A phenylalanine sits among the aliphatic side chains of this largely helical site, with lysines and other polar residues around them. The target is a CHCH domain-containing protein from Caryophyllales, possibly just one domain of it, and its partner was an 84-residue minibinder. Nothing was measured experimentally: all structures and binding effects were computational predictions.

Target sequence: MAASAVDAVGEPIPTSAVLMASSKHIGLRCHGENVEFLKCKKKDSNPEKCLDKGNQVTRCVFGLLRDLHQRCTKEMDSYVGCMYYHTNEFDLCRKEQQEFEKACPLE

Starting binder: MEDIDELLDPNFSDDLIEFADEVKKRADEGKLDPKIKEILIRDLLVLRIQLAIYANSDEDVDEDDVQKIDKFIEDLMKYISEKQ

In silico complex, binder last:
């Protein structure tokens, strides 16, 4: 799947469609990291102040995305492709979502 | 367990505009060295992750607003990446 840029170590940055398709898994797996980042940002909007918390979020998310893609390659690619084609319109990709969640259950 | 709404500030677009203003200020002052660009892009990626979680939540979500915010994040990432 295409990425819009790379991180400091050359890893592709996930596209919007990848993040949207995986968002329920991310919300469950990386909940604690997400909460800590948001708490930090509410205290200080300066981008440099929350670097460690942001790195914890991306480390959790990139690991999860790799795991999902390895376990559910076809289903994930199909759902991401559908979301990309329809500009992240969830209602137009519910069949692909159901197949992805069947192959990689949320819990 | 905290709701996704507690994780995503209801004024998310206002917070993003404030972030963009800080980026523009740094660009105007010549303070966007490669390390700062990396930090800013990673922070934007985290914000994009939070948007995706909200967009697929059980809340009443205006998908047009989500798409506009996501486009703004994408454009800001491109601006930072291309700025000298």
């Amino acid at each position: 799947m295409a990425a819009s840029a790379v991180d400091a170590v050359g890893e592709p940055i996930p596209t919007s469609a990848v993040l949207m398709a995986s968002s329920k898994h991310i919300g469950l797996r990386c909940h604690g990291e997400n909460v800590e980042f948001l708490k930090c940002k509410k205290k200080d909007s300066n981008p440099e102040k929350c670097l460690d918390k942001g790195n914890q979020v991306t480390r959790c998310v990139f690991g999860l995305l790799r795991d999902l893609h390895q376990r559910c390659t076809k289903e994930m690619d199909s759902y991401v492709g559908c979301m990309y084609y329809h500009t992240n319109e969830f209602d137009l990709c519910r069949k692909e979502q159901q197949e992805f969640e069947k192959a990689c259950p949320l819990e | 367990m905290e709701d996704i709404d507690e994780l995503l500030d209801p004024n998310f677009s206002d917070d993003l505009i404030e972030f963009a203003d800080e980026v523009k200020k740094r660009a105007d002052e010549g303070k966007l060295d490669p390390k700062i660009k990396e930090i800013l892009i990673r922070d934007l990626l985290v914000l994009r992750i939070q948007l995706a979680i909200y967009a697929n939540s059980d809340e009443d979500v205006d998908e047009d607003d989500v798409q506009k915010i996501d486009k703004f994040i994408e454009d800001l990432m491109k601006y930072i990446s291309e700025k000298q």

The binder's second helix supplied most of the starting interface, with its Val46 against that phenylalanine, the target's Phe37. Its third helix and a loop near its amino terminus also reached the target. Every swap was made in the binder, on the best design so far.

The first trial put valine in place of Ile49, a second-helix residue that rested on the target's Leu19 and Val61. Predicted affinity was maintained. Valine kept both contacts, suggesting that this hydrophobic patch could accept a side chain one carbon smaller.

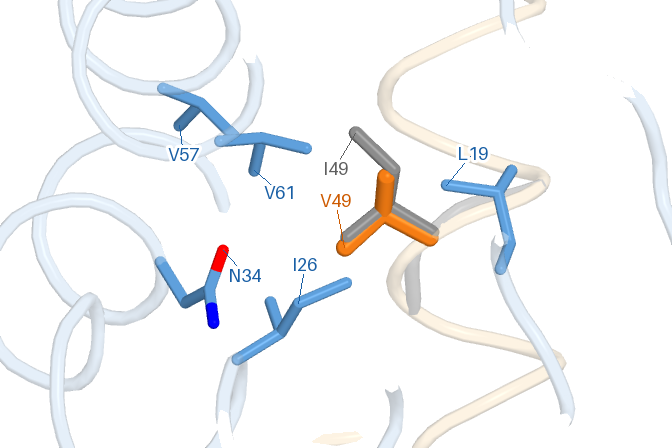
Valine in place of Ile49 near the target's Leu19 and Val61, with the old side chain gray, the new one orange and target residues blue. In every panel, a dashed line is a polar contact in that particular model; some don't hold up in repeat predictions, and the text doesn't count them.

The second trial combined glutamate in place of Ala52, which touched the target's Leu19 and Met20, with glutamine in place of Ile53, which lay over its Gly27. The prediction placed this pair far below the best design so far. Glutamate kept alanine's neighbors, while glutamine left Gly27 and hydrogen-bonded to the backbone of the target's Ser23. A charge against greasy side chains and the loss of nonpolar cover over the glycine were both plausible costs, but could not be separated.

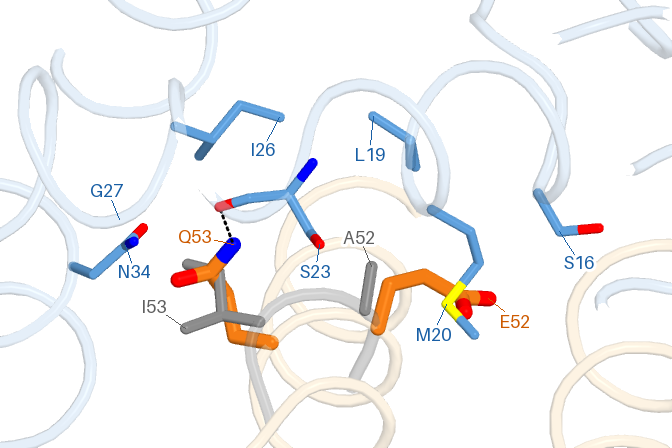
Glutamate in place of Ala52 and glutamine in place of Ile53, with the target's Leu19, Met20, Ser23 and Gly27.

Next came leucine in place of Phe19, a first-helix residue with no stable target contact, and alanine in place of Leu40, which met the target's Pro47 from the second helix. The calculation signaled little change in affinity. Neither new residue held a contact, and the binder's Leu7 lost the target's Val35. Leu40's contact with the proline appeared dispensable here.

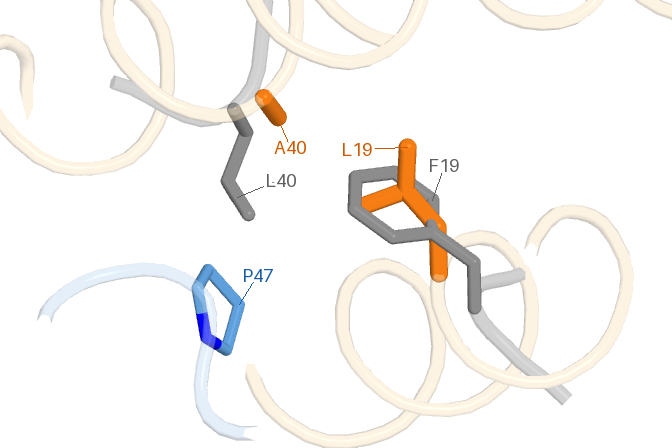
Leucine in place of Phe19 and alanine in place of Leu40, with the target's Pro47.

The fourth trial used serine in place of Glu18, which had no lasting target contact from the first helix, and methionine in place of Ile49, the neighbor of the target's Leu19 and Val61. Incorporating them was not expected to alter affinity. Serine found no partner, and methionine preserved both hydrophobic contacts. Contacts with the target's Ala8 and Met20 lapsed elsewhere, at no evident cost.

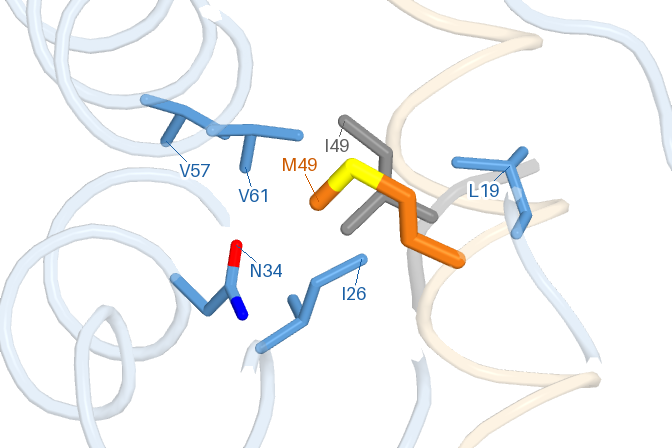
Methionine in place of Ile49, with the target's Leu19, Val57 and Val61.

Late in the second helix, Asn56 hydrogen-bonded to the target's Ser23 and leaned on its Lys24 and Phe90. With serine in place of Asn56, the modelled binder engaged the target about as well as before. All these interactions survived, so a small hydroxyl could apparently do the amide's job.

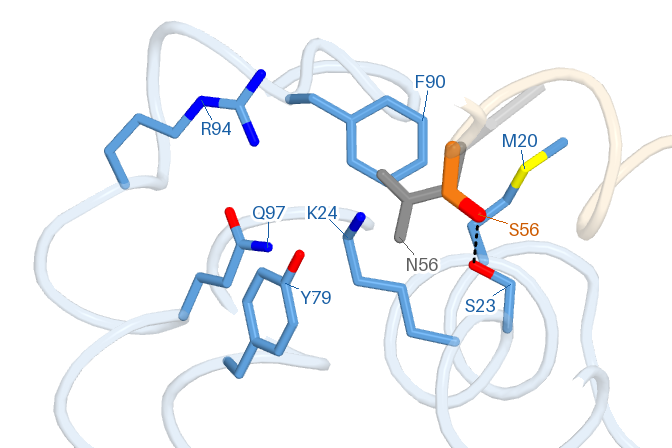
Serine in place of Asn56, with the target's Ser23, Lys24 and Phe90.

The sixth trial took methionine in place of Ile49 alone, again at the target's Leu19 and Val61. Computed affinity held steady, and both contacts remained. With branched and unbranched chains faring alike, nonpolar character seemed to matter more than exact shape.

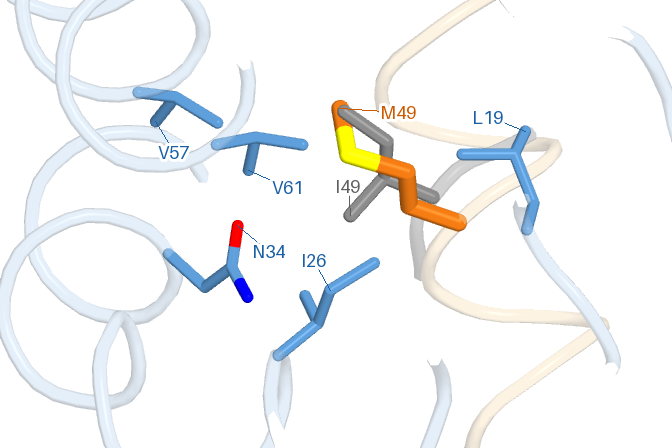
Methionine in place of Ile49, beside the target's Leu19, Ile26 and Val61.

The seventh paired valine in place of Ile39, which touched the target's Pro47 and Leu51 from the second helix, with serine in place of Asn56, the partner of its Ser23. The prediction put this variant level with the best design so far. Both smaller residues kept their predecessors' contacts, which probably explained the tolerance.

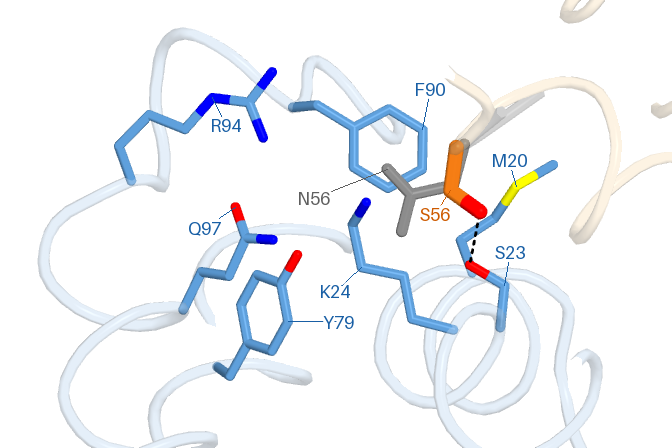
Serine in place of Asn56, near the target's Met20, Ser23, Lys24 and Phe90.

In the amino-terminal loop, Leu7 lay against the target's Val35 and Leu38. Tyrosine in place of Leu7 registered as probably neutral for predicted affinity. It settled instead against the target's His31 and Asn34, hydrogen-bonding to His31 and the backbone of Gly27, while the binder's Glu38 lost the target's Ala8. The new polar bonds may merely have compensated for the hydrophobic packing surrendered.

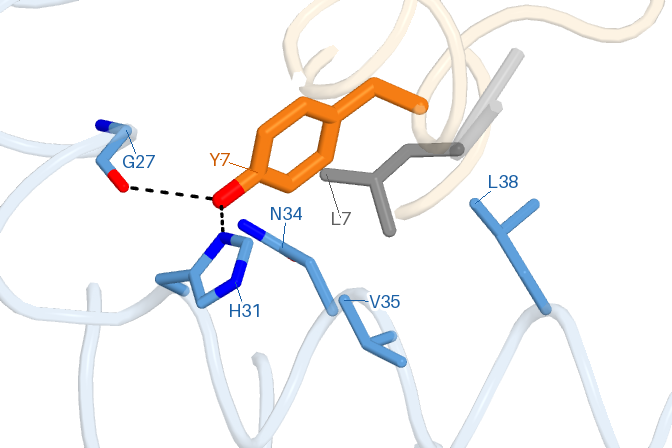
Tyrosine in place of Leu7, with the target's Gly27, His31, Asn34, Val35 and Leu38.

The ninth trial put aspartate in place of Glu2, a loop residue that only grazed the target's His31, Val35 and Lys39. The swap was predicted to leave affinity much as it was. The shorter acid held no contact, but there had evidently been little to lose.

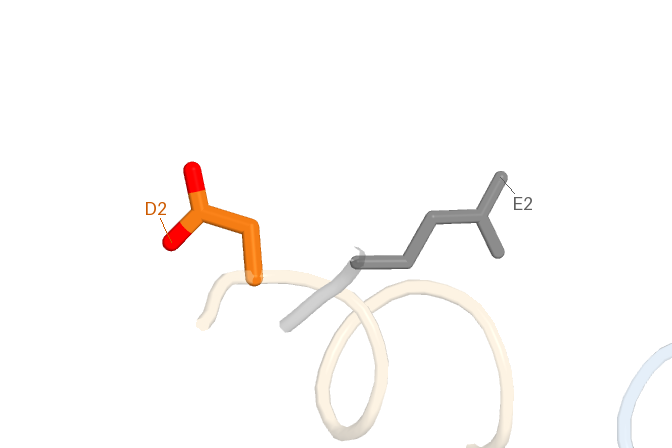
Aspartate in place of Glu2, with the old binder laid onto the new pose and no target residue near enough to draw.

Ile36, in the second helix, rested on the target's Glu48. With leucine in place of Ile36, predicted binding was about as good as before. Leucine only brushed the target's Pro47 and Glu48, suggesting that the original contact had been peripheral. None of the swaps up to this point was carried forward.

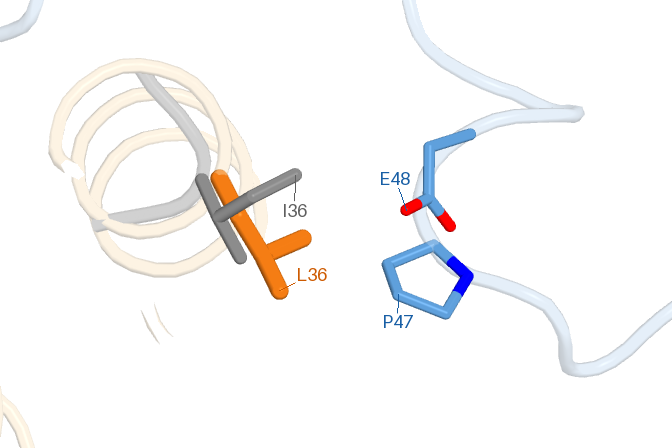
Leucine in place of Ile36, with the target's Pro47 and Glu48.

The eleventh trial put tryptophan in place of Phe19, the first-helix residue that had no dependable hold on the target. Predicted affinity increased greatly, and this became the best design so far. Tryptophan packed against the target's Leu38, Lys41, Lys42 and Ser45. Its larger ring system probably spanned a gap that phenylalanine and leucine could not, finding nonpolar surface on the leucine and the lysines' hydrocarbon stems.

More of the first helix engaged too: the binder's Phe12 met the target's Leu38, Val23 met its Pro47, and Asp15 formed a salt bridge with its Lys42. Contacts from the binder's Ile36, Glu38 and Ile39 to the target's Glu48, Ala8 and Pro47, respectively, were lost.

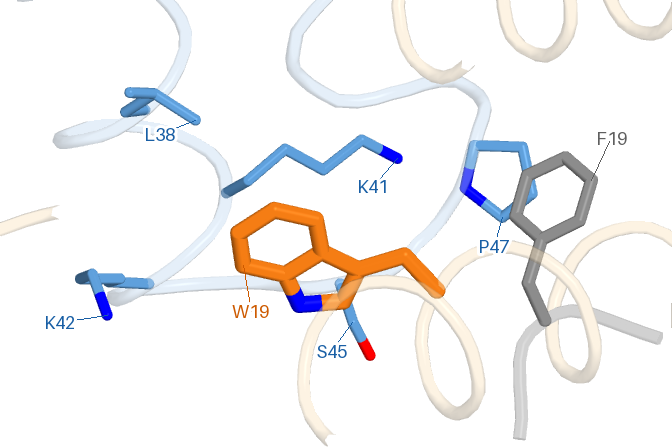
Tryptophan in place of Phe19, with the target's Leu38, Lys41, Lys42 and Ser45.

The twelfth combined two loop swaps: leucine in place of Ile4, which touched the target's His31, and methionine in place of Leu8, which skimmed its Leu38. The prediction placed the pair above the best design so far, and both were carried forward. Leu4 spread across the target's Gly27, His31, Asn34 and Val35, Met8 settled on its Leu38, and the binder's Asp3 gained a hydrogen bond to His31. The loop seemed to fit more snugly, though neither swap could be credited alone.

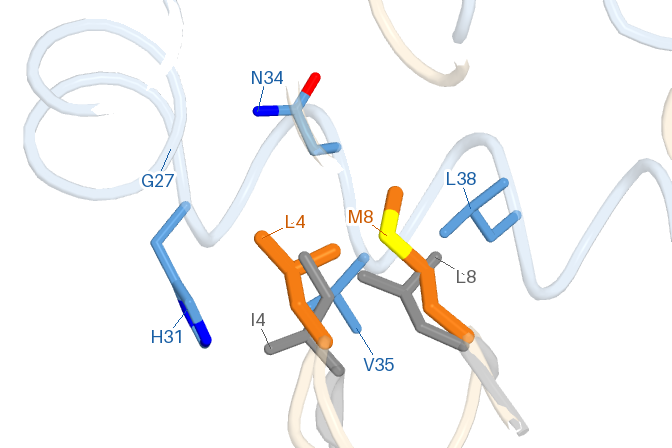
Leucine in place of Ile4 and methionine in place of Leu8, with the target's His31, Asn34, Val35 and Leu38.

The thirteenth used isoleucine in place of Trp19, which covered the target's Leu38, Lys41, Lys42 and Ser45, and methionine in place of Gln50, a second-helix residue that hydrogen-bonded to its Asn34 and touched Phe37 and Leu38. The calculation signaled a large loss of affinity. Isoleucine held no target contact, methionine lost the hydrogen bond and Phe37, and the binder's loop released the target's His31. Removing tryptophan was a likely cause, but methionine may have contributed.

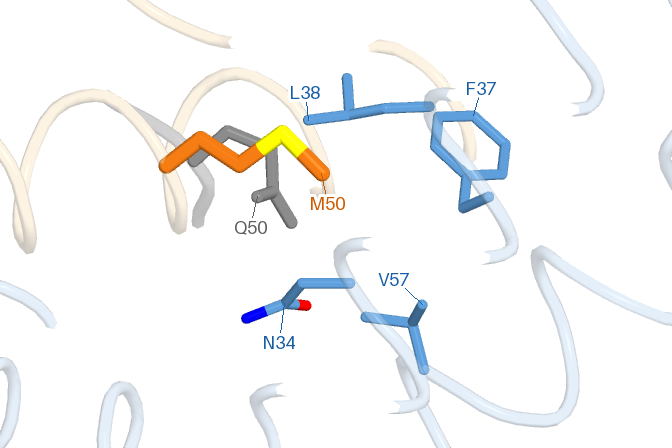
Methionine in place of Gln50, with the target's Asn34, Phe37 and Leu38.

Leu47, in the middle of the second helix, lay against the target's Phe37. Incorporating glutamate in place of Leu47 was predicted to reduce affinity sharply. Glutamate left the ring and formed a salt bridge with the target's Lys41, while the binder's loop lost the target's His31 and its Phe12 lost Leu38. The ion pair apparently could not repay the loss of nonpolar packing and the cost of stripping water from a charge.

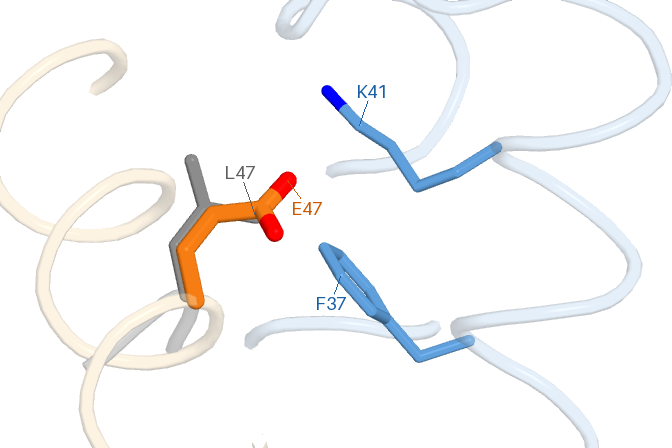
Glutamate in place of Leu47, with the target's Phe37 and Lys41.

The fifteenth trial paired asparagine in place of Gln50, the partner of the target's Asn34, Phe37 and Leu38, with valine in place of Ile53, which covered its Ile26 and Gly27. With both present, the modelled binder engaged the target far worse than the best design so far. Valine kept its neighbors, but asparagine lost the hydrogen bond and Phe37, and the binder again let go of the target's His31. The shorter amide may have lacked reach, although valine could not be cleared.

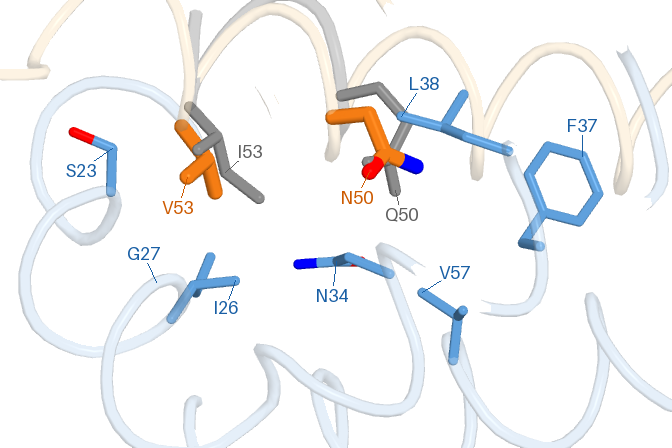
Asparagine in place of Gln50 and valine in place of Ile53, with the target's Ile26, Gly27, Asn34 and Phe37.

The sixteenth put threonine in place of Asp3, which hydrogen-bonded to the target's His31, and asparagine in place of Gln50, beside its Asn34, Phe37 and Leu38. Predicted affinity fell steeply. Threonine scarcely reached His31, and other loop contacts lapsed. Asparagine kept the bond to Asn34 this time but still missed Phe37. Every replacement of Gln50 had lost that ring, hinting that the contact mattered, yet each had come with a second swap.

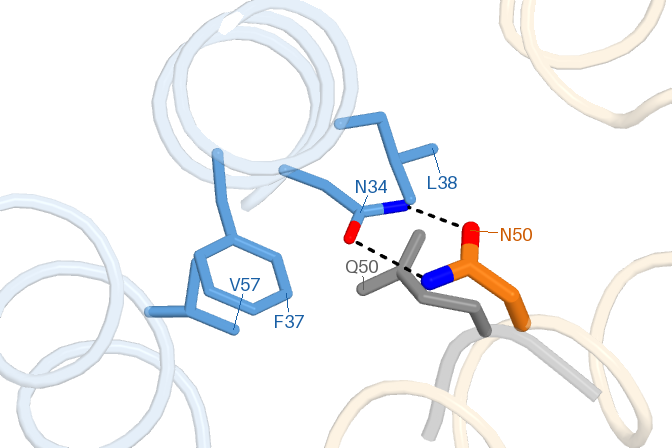
Asparagine in place of Gln50, with the target's Asn34, Phe37 and Leu38.

The best design overall came from the twelfth trial, with leucine in place of Ile4, methionine in place of Leu8 and tryptophan in place of Phe19. It was predicted to bind far better than the starting design, and its interface was modelled with confidence.

Final binder: MEDLDELMDPNFSDDLIEWADEVKKRADEGKLDPKIKEILIRDLLVLRIQLAIYANSDEDVDEDDVQKIDKFIEDLMKYISEKQ

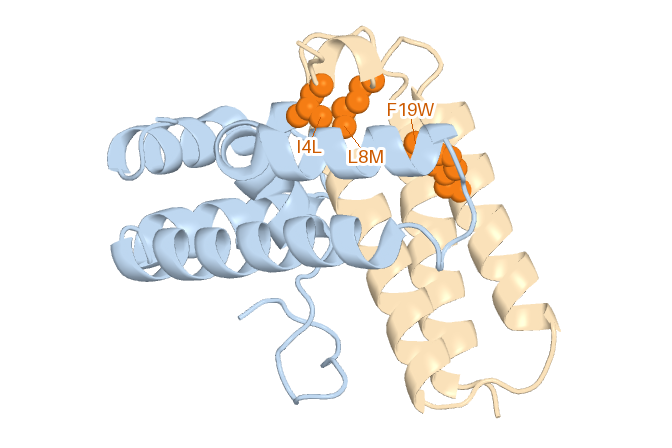
The whole final complex, with the target pale blue, the binder pale orange and side chains that differ from the start as orange spheres.

For this target, the predictions favored broad nonpolar coverage of the helix bearing Phe37. The clearest preferences were tryptophan at binder position 19, reaching the target's Leu38, Lys41 and Lys42, and leucine at binder position 47, against Phe37. Binder Leu4 and Met8 were favored as a pair. On less direct evidence, the predictions supported keeping the binder's Gln50 for the target's Asn34 and Phe37, Asp3 for its His31, and the nonpolar Ala52 and Ile53 for its Leu19, Met20 and Gly27.

Binder position 49 accepted isoleucine, valine or methionine, and position 56 either asparagine or serine. What the predictions disfavored was glutamate at binder position 47, charged and polar residues together at 52 and 53, and every combination that replaced Gln50. A new hydrogen bond or salt bridge brought no predicted gain where it displaced hydrophobic packing.